The starting design is a 92-residue minibinder that lays two helices against a largely helical patch on a carrier domain-containing protein from Paenibacillaceae.

Target: MSMAAEALTGKVVDIIAGIANRPAAETSAGHSLAEDLGIDSILMLELLARLEEEFGFELEIDDLRPEKLRSVEAVVRFVREKAGS

Starting binder: SVEDLTEEEKEEGRRIALIHLRLLRSLIKKAIAAEGADLEMLLKFFGAAIEEFVERYGPFIPAHRELYEEVIRLYRELEAKYRREREERGEQ

Structure prediction before any mutation:
Amino acid sequence: MSMAAEALTGKVVDIIAGIANRPAAETSAGHSLAEDLGIDSILMLELLARLEEEFGFELEIDDLRPEKLRSVEAVVRFVREKAGS
Amino acid sequence: SVEDLTEEEKEEGRRIALIHLRLLRSLIKKAIAAEGADLEMLLKFFGAAIEEFVERYGPFIPAHRELYEEVIRLYRELEAKYRREREERGEQ
């Protein structure tokens, strides 16, 4: 576990919580973006745009797989892979 | 309603609409060019996103009409790609 990995996780959670309009402290890894946080398709676009900007990667179409974007934990893992490679 | 918005709020709505339309254009173009993508899932996602975009940002579409029309044309192109690929799979 590194300080960079912890900082990345915190930034991703902050972005997700902001998009969902709720406190980061009440946003957990197991939360479903759609069912728990109310992130619909247009809010998902806002999230993806913010992630691209914050972490400096370009989305690929294979990145839009539902399993990669279903939960907070999945998004954190996804961003780690895109930013850490 | 939109007629109750300040000029600053209208400017923000136009800015946000532009950002969404540019991302939709970019992603749909990538979906059209992709090989092996799950086009059915992508069409459902983009279709829902476009519907929700129109619902939330419809009043700001005139500021970006050409881009919006391009997004719609690309979406129709993606639909055509999906139907062609389904026909190829169904030849068995």
């Amino acid at each position: 576990m590194s300080m960079a990995a912890e900082a990345l996780t915190g930034k991703v959670v902050d972005i997700i919580a902001g998009i969902a309009n709720r406190p980061a402290a009440e946003t957990s890894a197991g939360h479903s973006l759609a069912e728990d946080l109310g992130i619909d398709s247009i809010l998902m676009l806002e999230l993806l745009a913010r992630l691209e900007e914050e972490f400096g990667f370009e989305l690929e179409i294979d990145d839009l797989r539902p399993e990669k974007l279903r939960s907070v934990e999945a998004v954190v893992r996804f961003v780690r892979e895109k930013a850490g490679s | 309603s939109v007629e109750d918005l300040t000029e600053e709020e209208k400017e923000e709505g136009r800015r946000i609409a532009l950002i969404h339309l540019r991302l939709l254009r970019s992603l749909i173009k990538k979906a059209i060019a992709a090989e092996g993508a799950d086009l059915e899932m992508l069409l459902k996602f983009f279709g829902a996103a476009i519907e929700e975009f129109v619902e939330r940002y419809g009043p700001f579409i005139p500021a970006h009409r050409e881009l919006y029309e391009e997004v719609i044309r690309l979406y129709r192109e993606l639909e055509a790609k999906y139907r062609r690929e389904r026909e190829e799979r169904g030849e068995q």

The binder's first helix covers target Leu45, Ala49 and Ile61, while its second runs across target Asp40, Ser41, Ile42 and Leu64. Every structure, gain, loss and tie described here is computed rather than measured. Each mutant is built on and compared with the current lead, initially the starting design. Residues belong to the binder unless marked as the target's.

## Mutant 1

What does Glu52 to Val do in the second helix?

Prediction: Binding is expected to stay about level. Valine still touches target Ile42 but loses the hydrogen bonds to the backbone of target Ser41 and Ile42. Removing a negative charge beside target Asp40 may compensate.

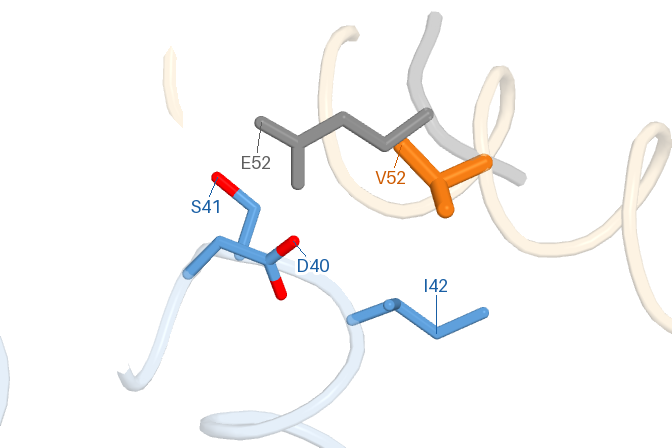
Glu52 to Val near target Asp40, Ser41 and Ile42, with the old side chain gray, the new orange and target residues blue. In every panel, a dashed line is a polar contact in that particular model; the text goes by what most predictions agree on, which may be fewer bonds.

## Mutant 2

How do Phe46 to Tyr and Glu52 to Asp fare together?

Prediction: They are predicted to weaken binding, and no reliable pose emerges. Tyrosine adds a hydroxyl where Phe46 meets target Leu64, while aspartate keeps the negative charge with less reach. Either could be responsible.

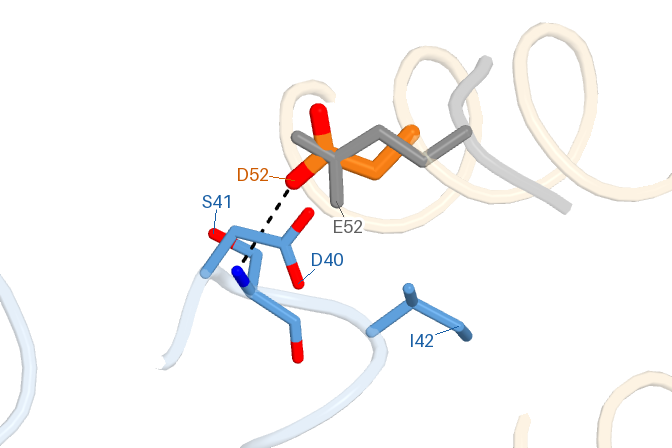
Glu52 to Asp beside target Asp40, Ser41 and Ile42.

## Mutant 3

What follows from Lys30 to Leu in the first helix?

Prediction: Computed binding hardly changes. Leucine gives up a salt bridge to target Glu58 and a hydrogen bond to the backbone of target Leu59, suggesting these add little overall.

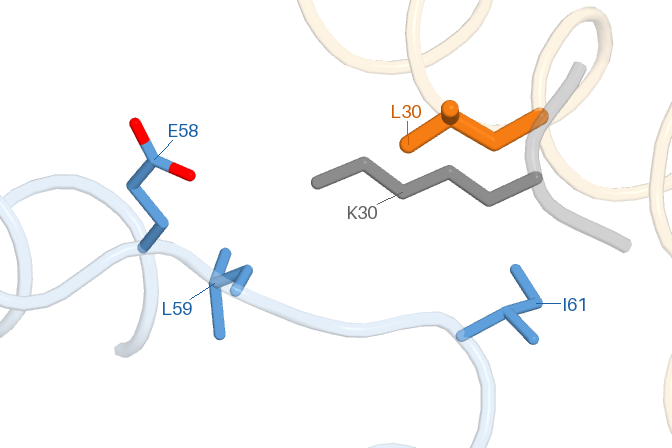
Lys30 to Leu near target Glu58, Leu59 and Ile61.

## Mutant 4

Where does Leu27 to Met with Phe53 to Arg land?

Prediction: This mutant comes out behind, without a dependable pose. Leu27 only grazes the target's hydrophobic patch around Leu59, while Phe53 rests on target Ile42. Charge beside that isoleucine may be costly, but neither mutation is isolated.

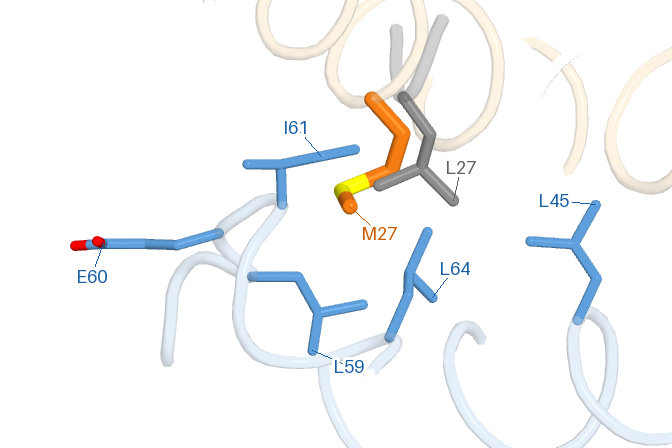
Leu27 to Met among target Leu45, Leu59, Ile61 and Leu64.

## Mutant 5

What about Ala49 to Phe plus Tyr57 to Lys?

Prediction: The mutant roughly ties with the current lead. Position 49 trades contact with target Ser41 for target Leu45, perhaps an even exchange. Neither side chain at 57 engages the target steadily.

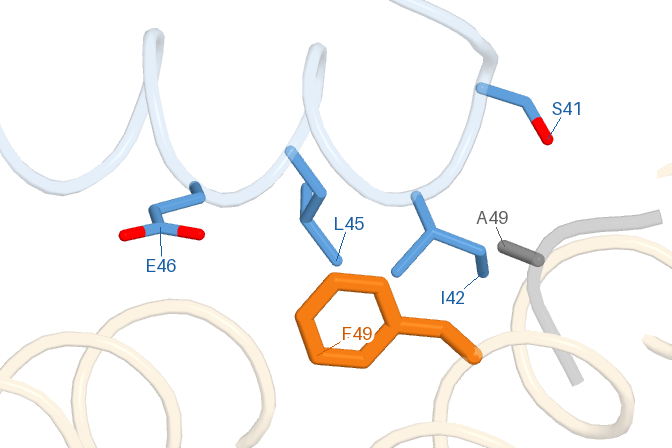
Ala49 to Phe near target Ser41, Ile42, Leu45 and Glu46.

## Mutant 6

Do Lys10 to Glu and Glu52 to Arg help or hurt?

Prediction: Modelled binding is about unchanged. Position 10 has no lasting target contact either way. Arginine merely brushes target Ile42, so lost backbone hydrogen bonds may again cancel the relief from repulsion by target Asp40.

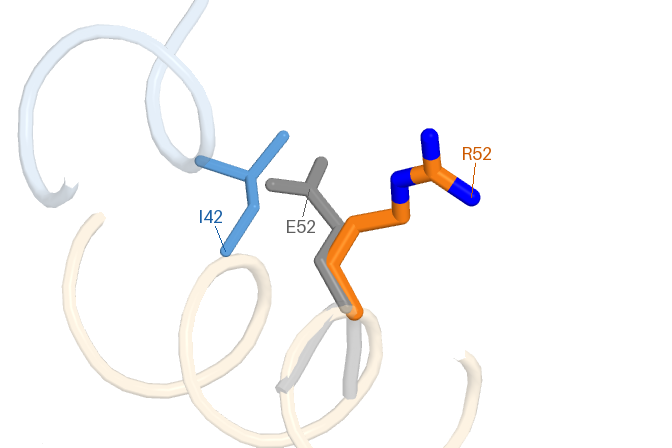
Glu52 to Arg by target Ile42, with the old binder overlaid on the new pose.

## Mutant 7

How does Leu27 to Arg combine with Ala49 to Leu?

Prediction: The pair is predicted to weaken binding greatly, leaving its placement uncertain. Arginine may bring charge too near the target's hydrophobic patch, or leucine may crowd target Ser41, where alanine fits.

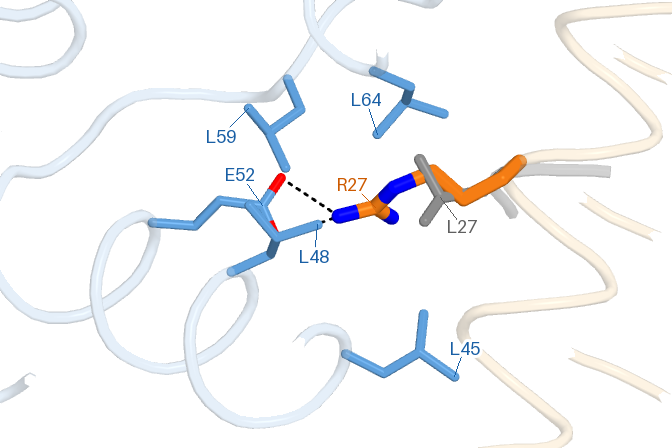
Leu27 to Arg among target Leu45, Leu48, Glu52, Leu59 and Leu64.

## Mutant 8

What happens with His20 to Asn and Leu42 to Phe?

Prediction: This mutant comes out ahead and becomes the current lead. Asn20 preserves contact with target Ile42, and Phe42 keeps target Ile61 but loses target Leu64. Elsewhere, Leu23, Glu52 and Arg56 gain packing against target Leu59, Ser41 and Leu43, respectively. The helices may seat better, though neither mutation alone can be credited.

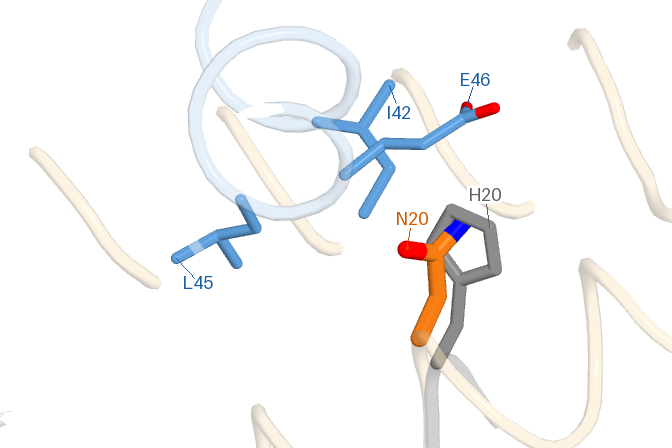
His20 to Asn near target Ile42, Leu45 and Glu46.

## Mutant 9

How do Lys30 to Arg and Arg56 to Val perform?

Prediction: They come out far behind, with no trustworthy pose. Valine cannot reproduce the salt bridge from Arg56 to target Asp40. Since position 30 tolerates leucine, losing Arg56 is the likelier cause, though unproven.

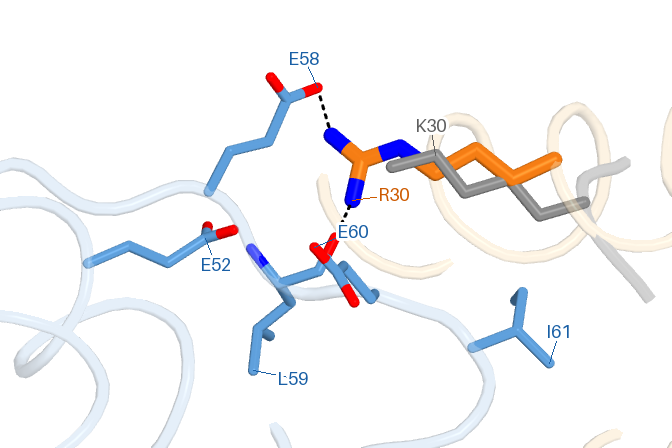
Lys30 to Arg near target Glu52, Glu58, Leu59 and Glu60.

## Mutant 10

What results from Leu24 to Phe with Ala31 to Glu?

Prediction: Binding is predicted to weaken sharply, and the pose is unresolved. Leu24 lies against target Leu45 and Ala31 against target Ile61, so added bulk or charge may disrupt these nonpolar contacts.

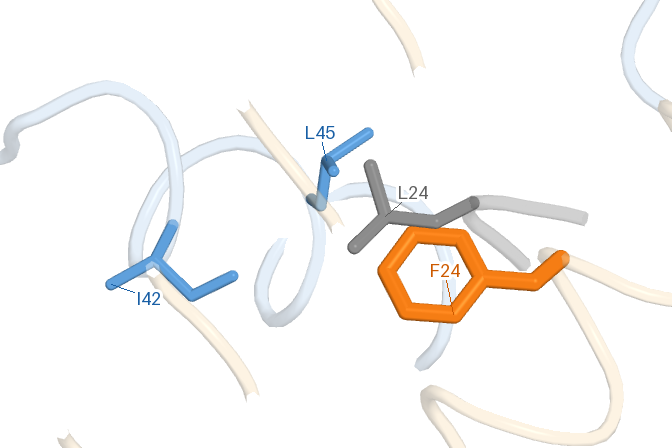
Leu24 to Phe beside target Ile42 and Leu45.

## Mutant 11

How does Glu52 to Gln compare?

Prediction: It is predicted to strengthen binding and joins the current lead. Glutamine retains the hydrogen bonds to the backbone of target Ser41 and Ile42 while shedding the negative charge beside target Asp40. Doing both probably sets it apart from valine, arginine and aspartate. Ile16 also gains contact with target Glu46.

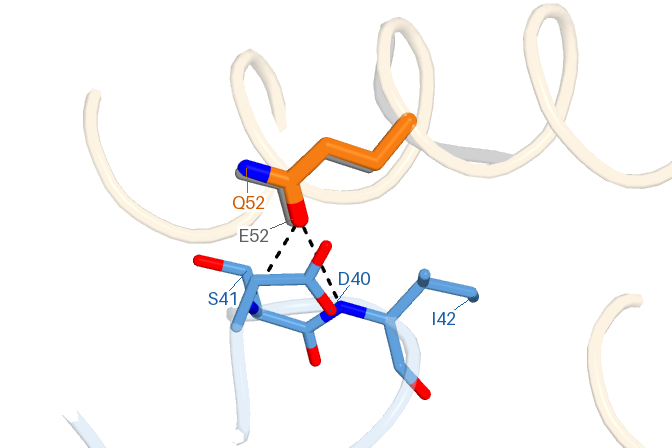
Glu52 to Gln beside target Asp40, Ser41 and Ile42.

## Mutant 12

What do Phe45 to Tyr and Ala49 to Ile do together?

Prediction: The combination comes out behind. Ile49 keeps target Ser41 and adds target Leu45, but Tyr45 loses target Ser41, Met44 and Leu45, retaining only target Leu64. The hydroxyl may displace the ring, although isoleucine could also contribute.

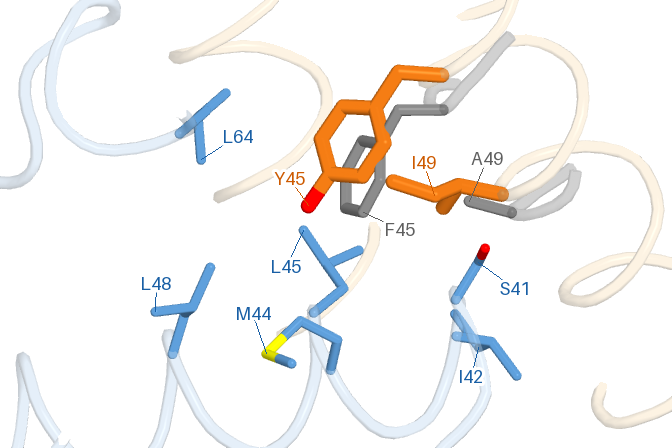
Phe45 to Tyr and Ala49 to Ile near target Ser41, Met44, Leu45 and Leu64.

## Mutant 13

And Asn20 to Tyr paired with Ala49 to Ile?

Prediction: Modelled binding weakens markedly, with no convincing pose. Asn20 touches target Ile42 and hydrogen-bonds to target Glu46 in the current lead, while Ala49 meets target Ser41. Enlarging both may overcrowd this area.

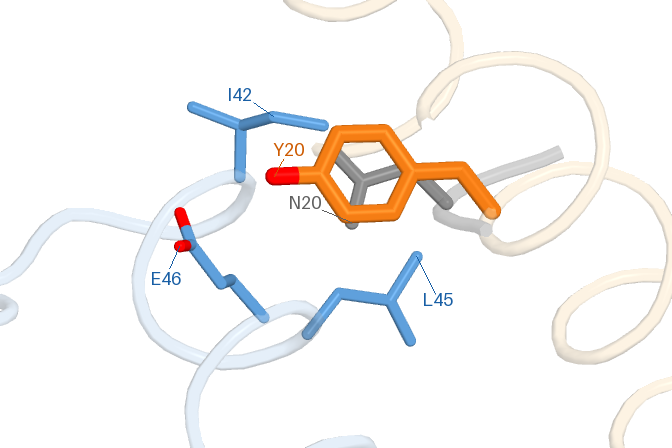
Asn20 to Tyr near target Ile42, Leu45 and Glu46.

## Mutant 14

What is the effect of Phe53 to Gln?

Prediction: The mutant comes out ahead, taking over as the current lead. Glutamine maintains contact with target Ile42. Phe42 gains target Leu64 and Ala49 gains target Ile42, while Phe46 loses target Ile61. A slimmer, uncharged side chain may let the second helix settle better.

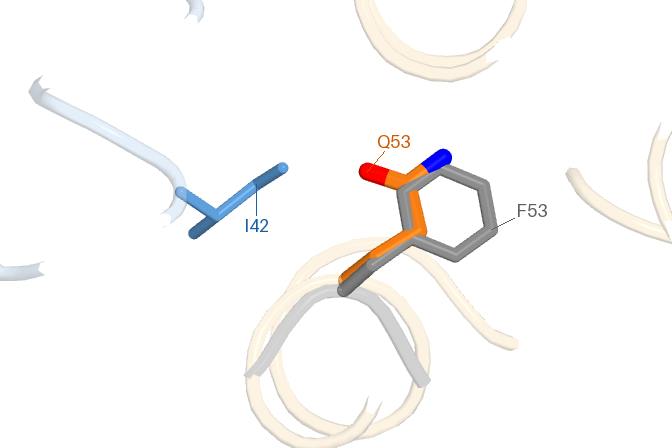
Phe53 to Gln beside target Ile42.

## Mutant 15

How does Phe45 to Gln fare?

Prediction: It is predicted to weaken binding severely. Packing against target Ser41, Met44 and Leu45 gives way to a backbone hydrogen bond with target Ser41, and first-helix contacts shift. A polar side chain apparently cannot replace the ring's broad hydrophobic surface here.

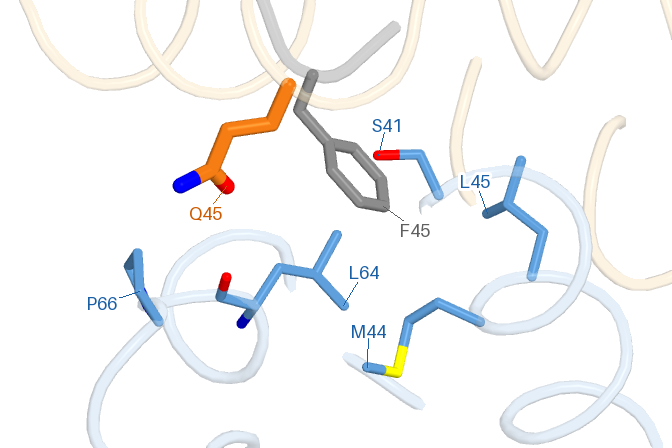
Phe45 to Gln among target Ser41, Met44, Leu45, Leu64 and Pro66.

## Mutant 16

Where does Ala49 to Tyr place the design?

Prediction: It comes out far behind. Tyrosine leaves target Ser41, reaches target Leu45 and hydrogen-bonds to the backbone of target Glu46, while Asn20 and Leu24 lose their packing. Phenylalanine is tolerated in mutant 5, so the hydroxyl or the changed neighbors may matter more than size alone.

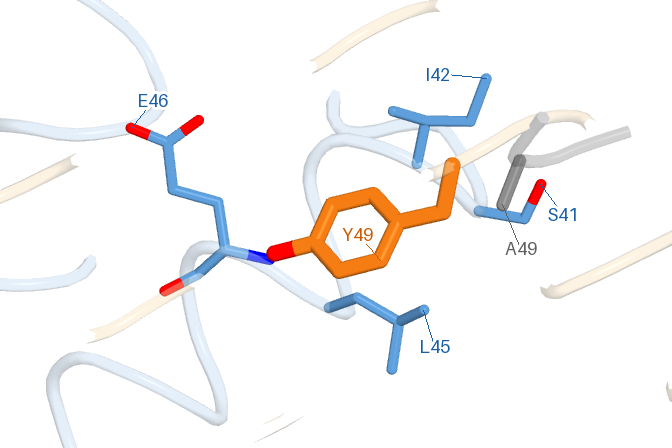
Ala49 to Tyr near target Ser41, Ile42, Leu45 and Glu46.

## Mutant 17

What does Leu27 to Ile change?

Prediction: Binding is expected to weaken. Isoleucine keeps target Leu59 and Leu64 and adds target Ile61, while Leu23 loses target Leu48. These contacts do not clearly explain the decline.

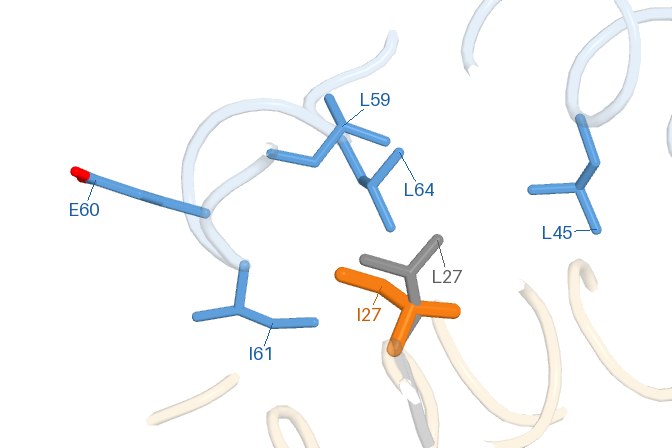
Leu27 to Ile among target Leu45, Leu59, Ile61 and Leu64.

## The overall lead

Mutant 14 is the best design and comes out far ahead of the start in the prediction, with a confidently modelled interface. It carries His20 to Asn, Leu42 to Phe, Glu52 to Gln and Phe53 to Gln.

Final binder: SVEDLTEEEKEEGRRIALINLRLLRSLIKKAIAAEGADLEMFLKFFGAAIEQQVERYGPFIPAHRELYEEVIRLYRELEAKYRREREERGEQ

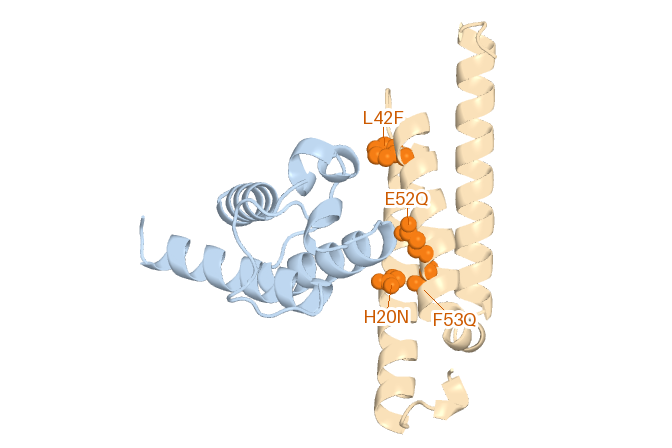
The final complex, with the target pale blue, the binder pale orange and side chains that differ from the start as orange spheres.

## What this target wants

The predictions favor a hydrophobic center: Phe45 against target Met44 and Leu45, leucines at 23, 24 and 27 over the patch around target Leu45 and Leu59, and Phe42 and Phe46 by target Leu64. Around target Asp40, Ser41 and Ile42, they favor neutral glutamine at 52 for backbone hydrogen bonds, glutamine at 53 and small alanine at 49. The Arg56 salt bridge is probably worth keeping, whereas that of Lys30 appears dispensable.

They disfavor polar replacements for Phe45, tyrosine at 49, isoleucine at 27 and negative charge at 52. Paired mutations also caution, less certainly, against charge at 27, 31 or 53 and bulky rings at 20 or 24.